# A Minibinder Against a DUF2147 Protein

The target was a DUF2147 domain-containing protein from Alphaproteobacteria.

Target sequence: MKPVIFSLFAITLAAGHASAGPLDVFGTFATEEENSHVEIADCGDGTPCGTIVWIDPASVTDGKTPDTATDADGKKILGLTMLQGFEKKAKGWAGGTIYNPKEGKTYSSRMKRLDDGVLEVKGCIAMLCKTQNWKPVG

Starting 84-residue minibinder: GNELEEKFKSPENVRNGLEEAAEDLGEIPDEEAIEKAEKLVKEFGLPEELFEEFKEMIRKKLPKKLAERVIKRAEEVKRELEAQ

Here is the predicted structure of the unmutated complex.
Amino acid sequence: MKPVIFSLFAITLAAGHASAGPLDVFGTFATEEENSHVEIADCGDGTPCGTIVWIDPASVTDGKTPDTATDADGKKILGLTMLQGFEKKAKGWAGGTIYNPKEGKTYSSRMKRLDDGVLEVKGCIAMLCKTQNWKPVG
Amino acid sequence: GNELEEKFKSPENVRNGLEEAAEDLGEIPDEEAIEKAEKLVKEFGLPEELFEEFKEMIRKKLPKKLAERVIKRAEEVKRELEAQ
């Protein structure tokens, strides 16, 4: 009389967010460290811009809150545009920039949506890149 | 801490990044590829061993005519930096 296994095939309903292809980068994503969310939307010209829309309160230091957290130049982080300037390519968005508010530095960037719904974001110094994987939220 | 700068203190990570960069140079217009290779050499500053390896990666991954142009410009830039 052991065991009943029908629960194991309740199907993986929690499957990740499917995407419509590598150019489909729009939506809200959690950064790889999961300490902030970035909303990627049309800049007004058909290209994607990413704006910081949430900061994990546990990640904020120095007596600040998500609403008062500032970047290296003293500018408010919530509402900051940190991804912009991209051009559409066959395999994704390239030629853009990513701003790191903790460092106060801007790097060249490219991004694409992976088949499993993860957003691949690269930050680069002169074509030498680091890849981050941002998970869709919500 | 700059995570990107920390990553590329390791020669092995630089070597892997250069391989990816060389592949990417073959996927863009020729004049853009020459410009980006020039910027890489100017901004990153490759030690001689890694620069020689990068040239070999370029020779292997790009069409011969483009590879020759990219390498020529990269060598010119490196000599200019070393003369300063």

The target's site consisted of strands and loops, with a hydrophobic stretch from Cys124 to Cys129 and several basic residues, including Lys105, Arg110, Lys122 and Lys130. All structures and binding effects described here were computed, not measured.

## Round 1: Glu20

The predicted effect on binding of aspartate in place of the binder's Glu20 was negative. The glutamate, in helix 2, had formed a salt bridge with target Lys122, whereas the variant could not be placed reliably. Aspartate kept the charge but was one methylene shorter, suggesting that reach mattered.

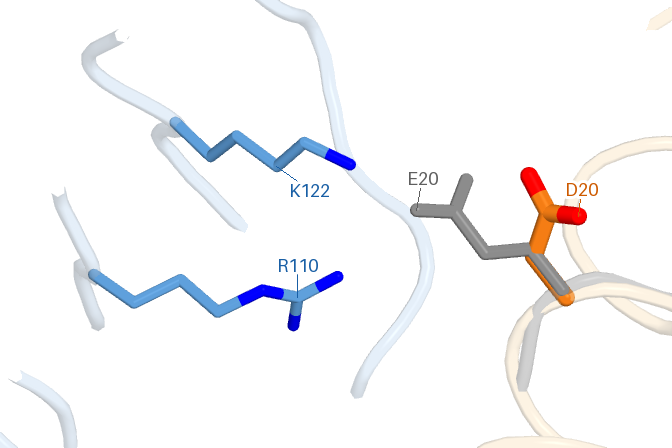
Aspartate (orange) in place of Glu20 (gray), overlaid on the earlier pose, with target Arg110 and Lys122 (blue). Throughout, dashed lines are the polar contacts of just the one model drawn; a bond that most other predictions lack is treated as absent in the text.

## Round 2: Glu27

Introducing aspartate in place of the binder's Glu27 brought no real shift in predicted binding. This helix 2 glutamate had only grazed target Lys91. Aspartate formed a salt bridge with it, perhaps too exposed to water to add much, and was not retained.

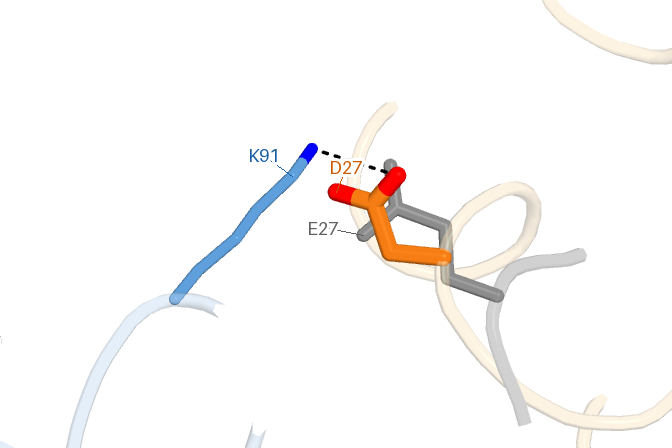
Aspartate in place of Glu27, with target Lys91.

## Round 3: Phe44

The variant with alanine in place of Phe44 was expected to bind less avidly than the running best. The ring, in helix 3, had rested against target Leu128. Without it, no dependable pose emerged, plausibly because a methyl group covered too little hydrophobic surface.

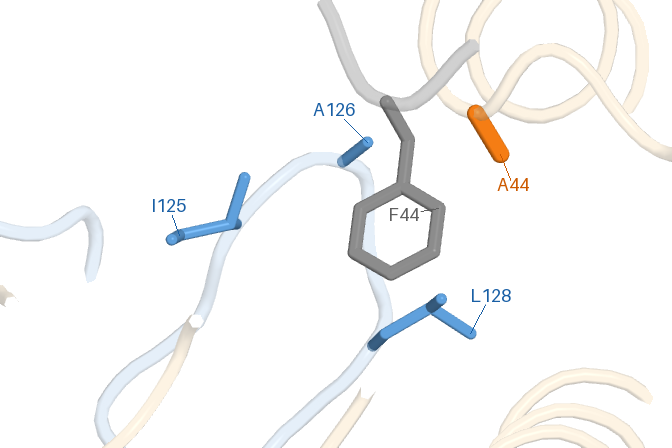
Alanine in place of Phe44, with target Ile125, Ala126 and Leu128.

## Round 4: Glu5

Against the running best, leucine in place of Glu5 lost on predicted binding. The glutamate, in helix 1, had merely brushed target Lys105 and Ile125, and the variant's placement was uncertain. Such slight contacts did not explain the loss.

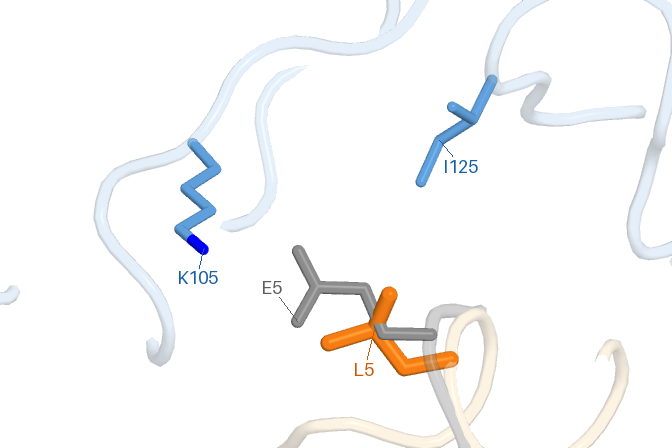
Leucine in place of Glu5, with target Lys105 and Ile125.

## Round 5: Leu25

For tyrosine in place of the binder's Leu25, the computed verdict was a loss. Leucine had packed from helix 2 against target Met127. The variant lacked a reliable pose, perhaps because the larger, rigid ring fitted poorly there.

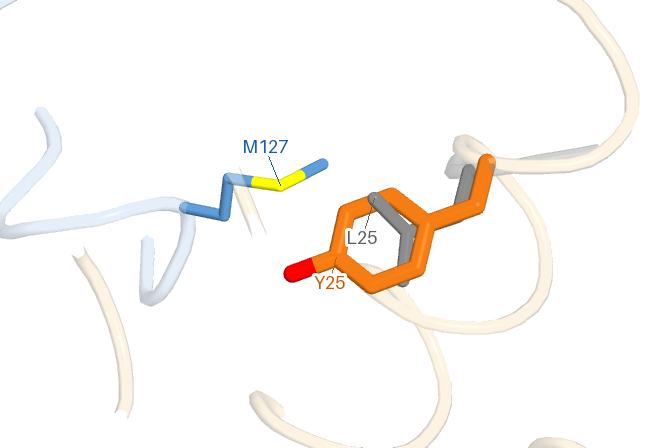
Tyrosine in place of Leu25, overlaid on the earlier pose, with target Met127.

## Round 6: Leu25

Alanine in place of Leu25 yielded a binder predicted to grip less firmly than the running best. Its pose was also uncertain, and alanine was probably too short to reach target Met127. Together with tyrosine, it suggested a preference for a medium-sized hydrophobic side chain.

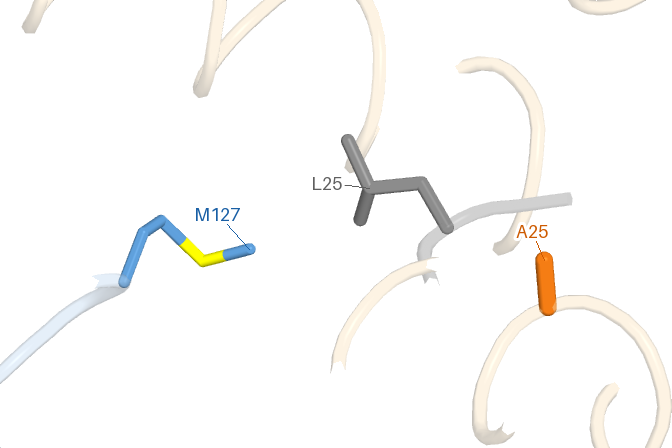
Alanine in place of Leu25, with target Met127.

## Round 7: Glu43

The predicted effect of valine in place of the binder's Glu43 was strongly positive. Both side chains lay against target Ala126 from helix 3, but valine presumably spared the cost of stripping water from a carboxylate at a nonpolar surface. The gain came although binder Lys7 lost its hydrogen bond to the backbone of target Cys129. This variant became the running best.

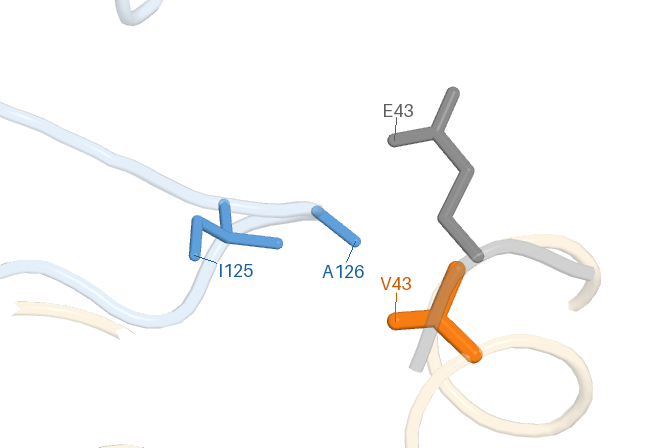
Valine in place of Glu43, with target Ile125 and Ala126.

## Round 8: Phe44

Introducing alanine in place of the binder's Phe44, now beside Val43, brought a decline in predicted binding. The ring had covered target Ile125 and Leu128, while alanine scarcely reached Leu128. Binder Lys7 regained its hydrogen bond to the target backbone, apparently without making up for the lost packing.

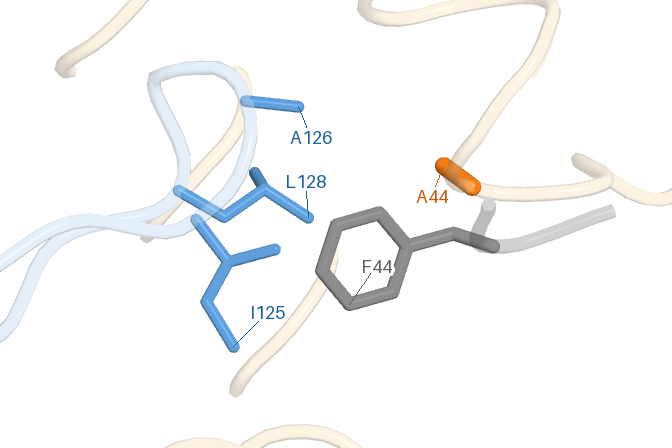
Alanine in place of Phe44, with target Ile125, Ala126 and Leu128.

## Round 9: Lys36

The variant with arginine in place of Lys36 was expected to bind far less avidly than the running best. Lysine, in helix 3, had lain against target Met127; arginine instead approached target Arg110, where like charges probably repelled.

Binder Leu18 and Val43 also lost their packing on target Leu128 and Ala126, respectively. New contacts from binder Glu5, Val14 and Asp24 did not appear to compensate.

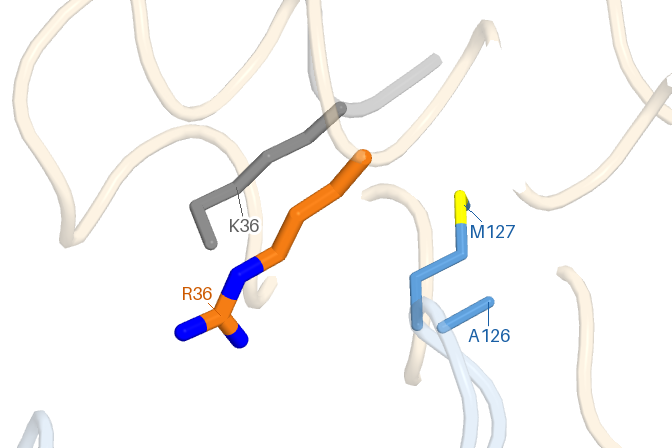
Arginine in place of Lys36, with target Ala126 and Met127.

## Round 10: Glu20

Against the running best, tryptophan in place of Glu20 lost heavily on predicted binding. By then the glutamate formed salt bridges with both Arg110 and Lys122 of the target. A bulky, neutral indole could supply neither, which may explain why no trustworthy pose emerged.

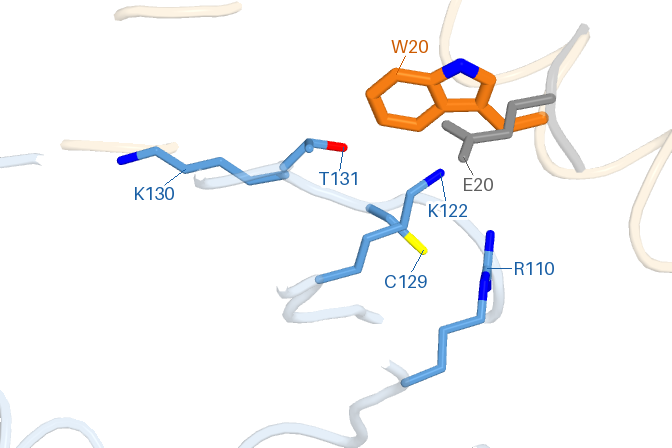
Tryptophan in place of Glu20, overlaid on the earlier pose, with target residues including Arg110 and Lys122.

## Round 11: Lys7

For tyrosine in place of the binder's Lys7, the computed verdict was a gain. Both residues packed from helix 1 against target Lys130, but tyrosine may have offered its aliphatic stem a flat face free of like charge.

Elsewhere, binder Leu4 gained contact with target Gly123, and binder Leu40 with target Leu128, while binder Glu3 lost its salt bridge to target Lys130. Tyr7 joined Val43 in the running best.

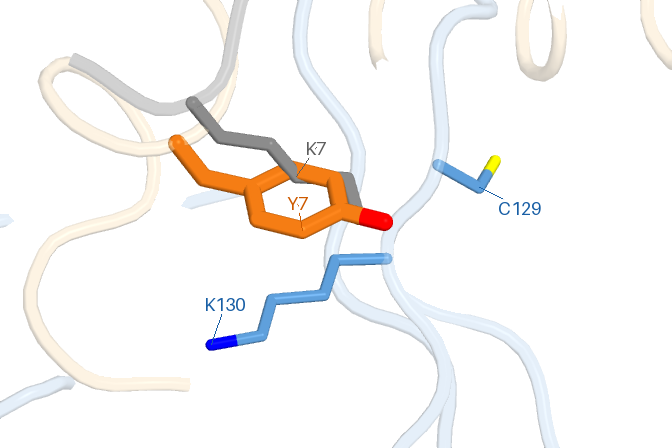
Tyrosine in place of Lys7, with target Cys129 and Lys130.

## Round 12: Tyr7

Aspartate in place of Tyr7 yielded a binder predicted to grip far less firmly than the running best. Aspartate still packed against target Lys130 and added a salt bridge to it, while binder Lys39 gained contact with target Ala126. The contacts alone did not explain the loss, but charge pairing seemed a poor substitute for the ring.

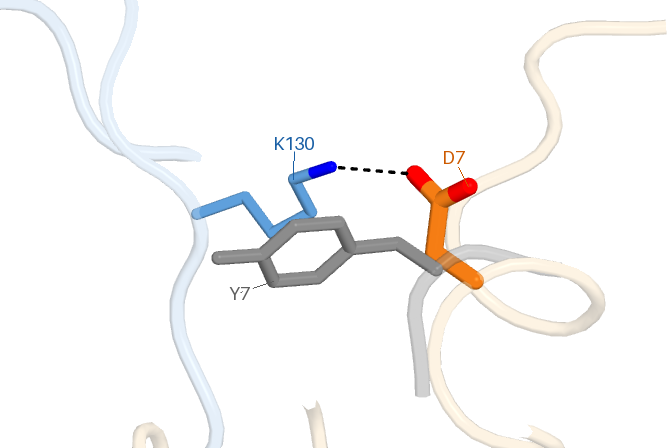
Aspartate in place of Tyr7, with target Lys130.

## Round 13: Leu40

The predicted effect of arginine in place of the binder's Leu40 was strongly negative. This helix 3 leucine had met target Leu128, and the variant could not be positioned with confidence. The mutation probably forced a charge into a hydrophobic cluster.

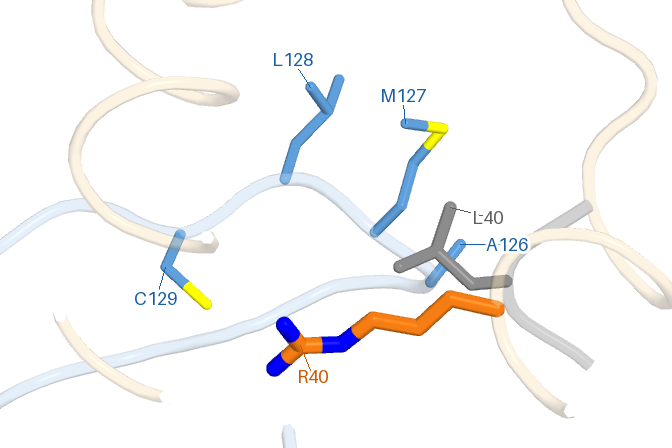
Arginine in place of Leu40, with target Ala126, Met127, Leu128 and Cys129.

## Round 14: Lys65

Introducing aspartate in place of the binder's Lys65 left predicted binding essentially unchanged. Neither residue at this helix 5 position made lasting contact with the target, which probably explained why reversing the charge mattered so little. The running best kept lysine.

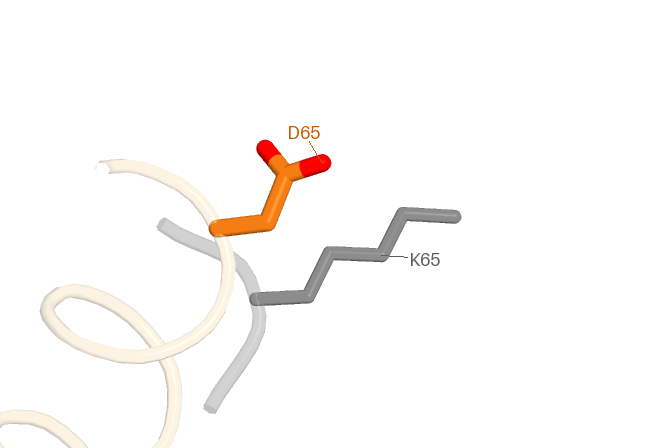
Aspartate in place of Lys65, with no target residue near enough to draw.

## Round 15: Glu5

The variant with tryptophan in place of Glu5 was expected to bind about as well as the running best. The glutamate had by now formed a salt bridge with target Lys105; tryptophan exchanged it for packing on target Ile125. The trade seemed even, though it left the earlier loss with leucine unexplained. Glutamate stayed.

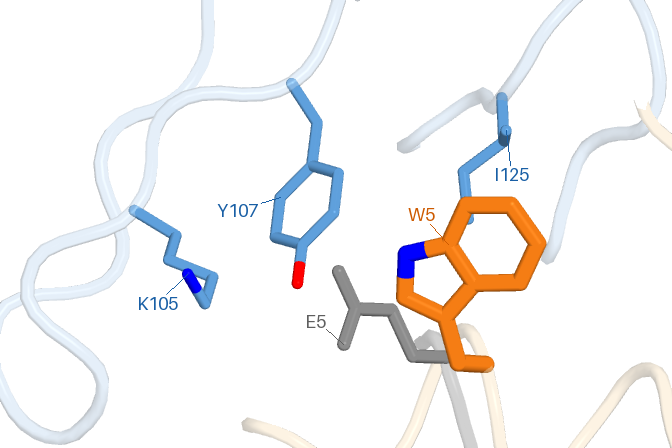
Tryptophan in place of Glu5, with target Lys105, Tyr107 and Ile125.

## Round 16: Gly1

Against the running best, glutamate in place of Gly1 roughly tied on predicted binding. Glycine had skimmed target Asn100 and Tyr107, whereas glutamate made a backbone hydrogen bond with target Glu33. A bond at a presumably mobile chain end may have been worth little, and the mutation was not kept.

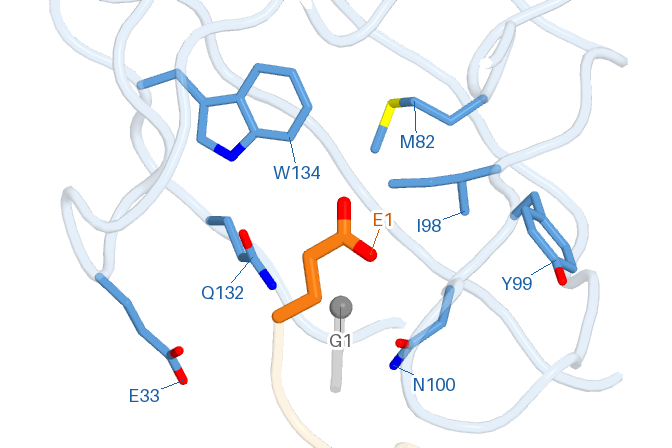
Glutamate in place of Gly1, with target residues including Glu33 and Asn100.

## Round 17: Tyr7

For leucine in place of the binder's Tyr7, the computed verdict was a large loss. Both packed against target Lys130, so the contacts gave no clear reason. Tyrosine's advantage over lysine, aspartate and leucine pointed to its ring or hydroxyl, beyond the mere removal of a positive charge.

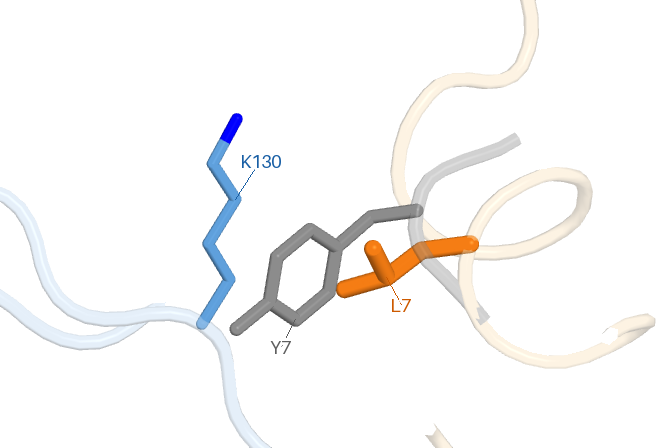
Leucine in place of Tyr7, with target Lys130.

## Round 18: Leu4

Glutamine in place of Leu4 yielded a binder predicted to grip less firmly than the running best. Leucine, in helix 1, had nestled among target Tyr107, Gly123, Cys124, Ile125 and Lys130. Glutamine kept only Tyr107 and Ile125, its polar amide probably ill suited to this largely nonpolar patch.

Nearby, binder Glu5 lost its salt bridge to target Lys105, although binder Asn2 now touched that lysine and binder Glu3 paired again with target Lys130.

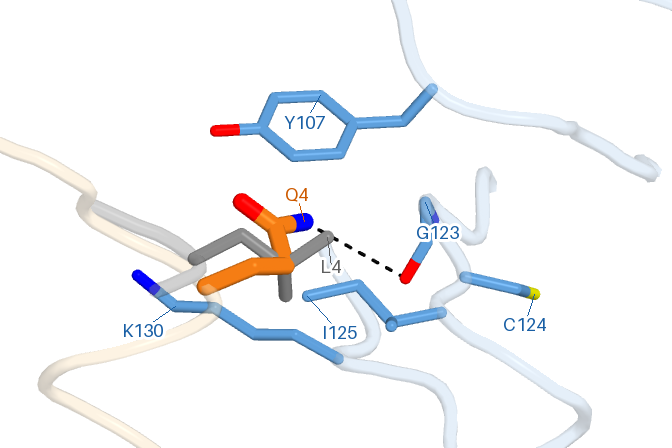
Glutamine in place of Leu4, with target Tyr107, Gly123, Cys124, Ile125 and Lys130.

## Round 19: Phe8

The predicted effect of aspartate in place of the binder's Phe8 was strongly negative. The helix 1 ring had covered target Leu128 and Cys129; aspartate held no stable contact, and the pose shifted. Binder Tyr7 moved onto those residues, while binder Leu4 left target Tyr107, Cys124 and Ile125. Phenylalanine thus appeared to keep the helix in register.

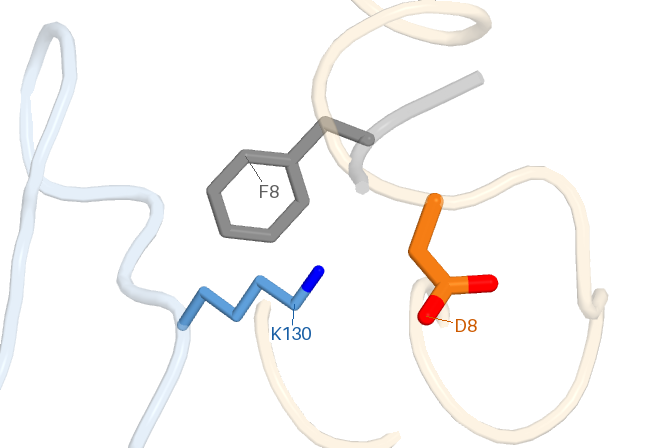
Aspartate in place of Phe8, with the earlier binder overlaid on the new pose and target Lys130 shown.

## The overall best design

The best design carried valine in place of Glu43 and tyrosine in place of Lys7. It was predicted to bind far better than the start, with a confidently modelled interface.

Final sequence: GNELEEYFKSPENVRNGLEEAAEDLGEIPDEEAIEKAEKLVKVFGLPEELFEEFKEMIRKKLPKKLAERVIKRAEEVKRELEAQ

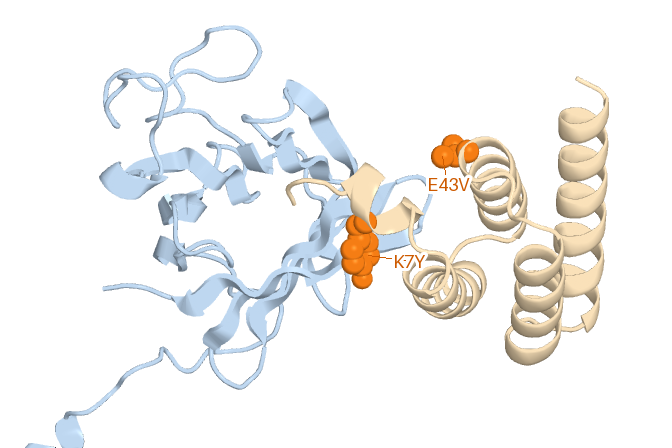
The final complex, with the target pale blue, the binder pale orange, and binder Tyr7 and Val43 as orange spheres.

## What the target wanted from a binder

The predictions favored nonpolar cover for the target's hydrophobic stretch. On binder helix 1, this meant leucine at position 4 and phenylalanine at 8, with tyrosine at 7 against target Lys130. On helix 3, it meant Leu40 and Phe44 against target Leu128, and a compact, uncharged Val43 against target Ala126. Target Met127 was best served by leucine at binder position 25 and lysine at 36, while target Arg110 and Lys122 favored an acid of glutamate's length at binder position 20.

The predictions disfavored polar or charged replacements for the binder's hydrophobic contacts, trimming its Phe44, resizing its Leu25, and bringing arginine near target Arg110. An added salt bridge or hydrogen bond did not by itself improve predicted binding.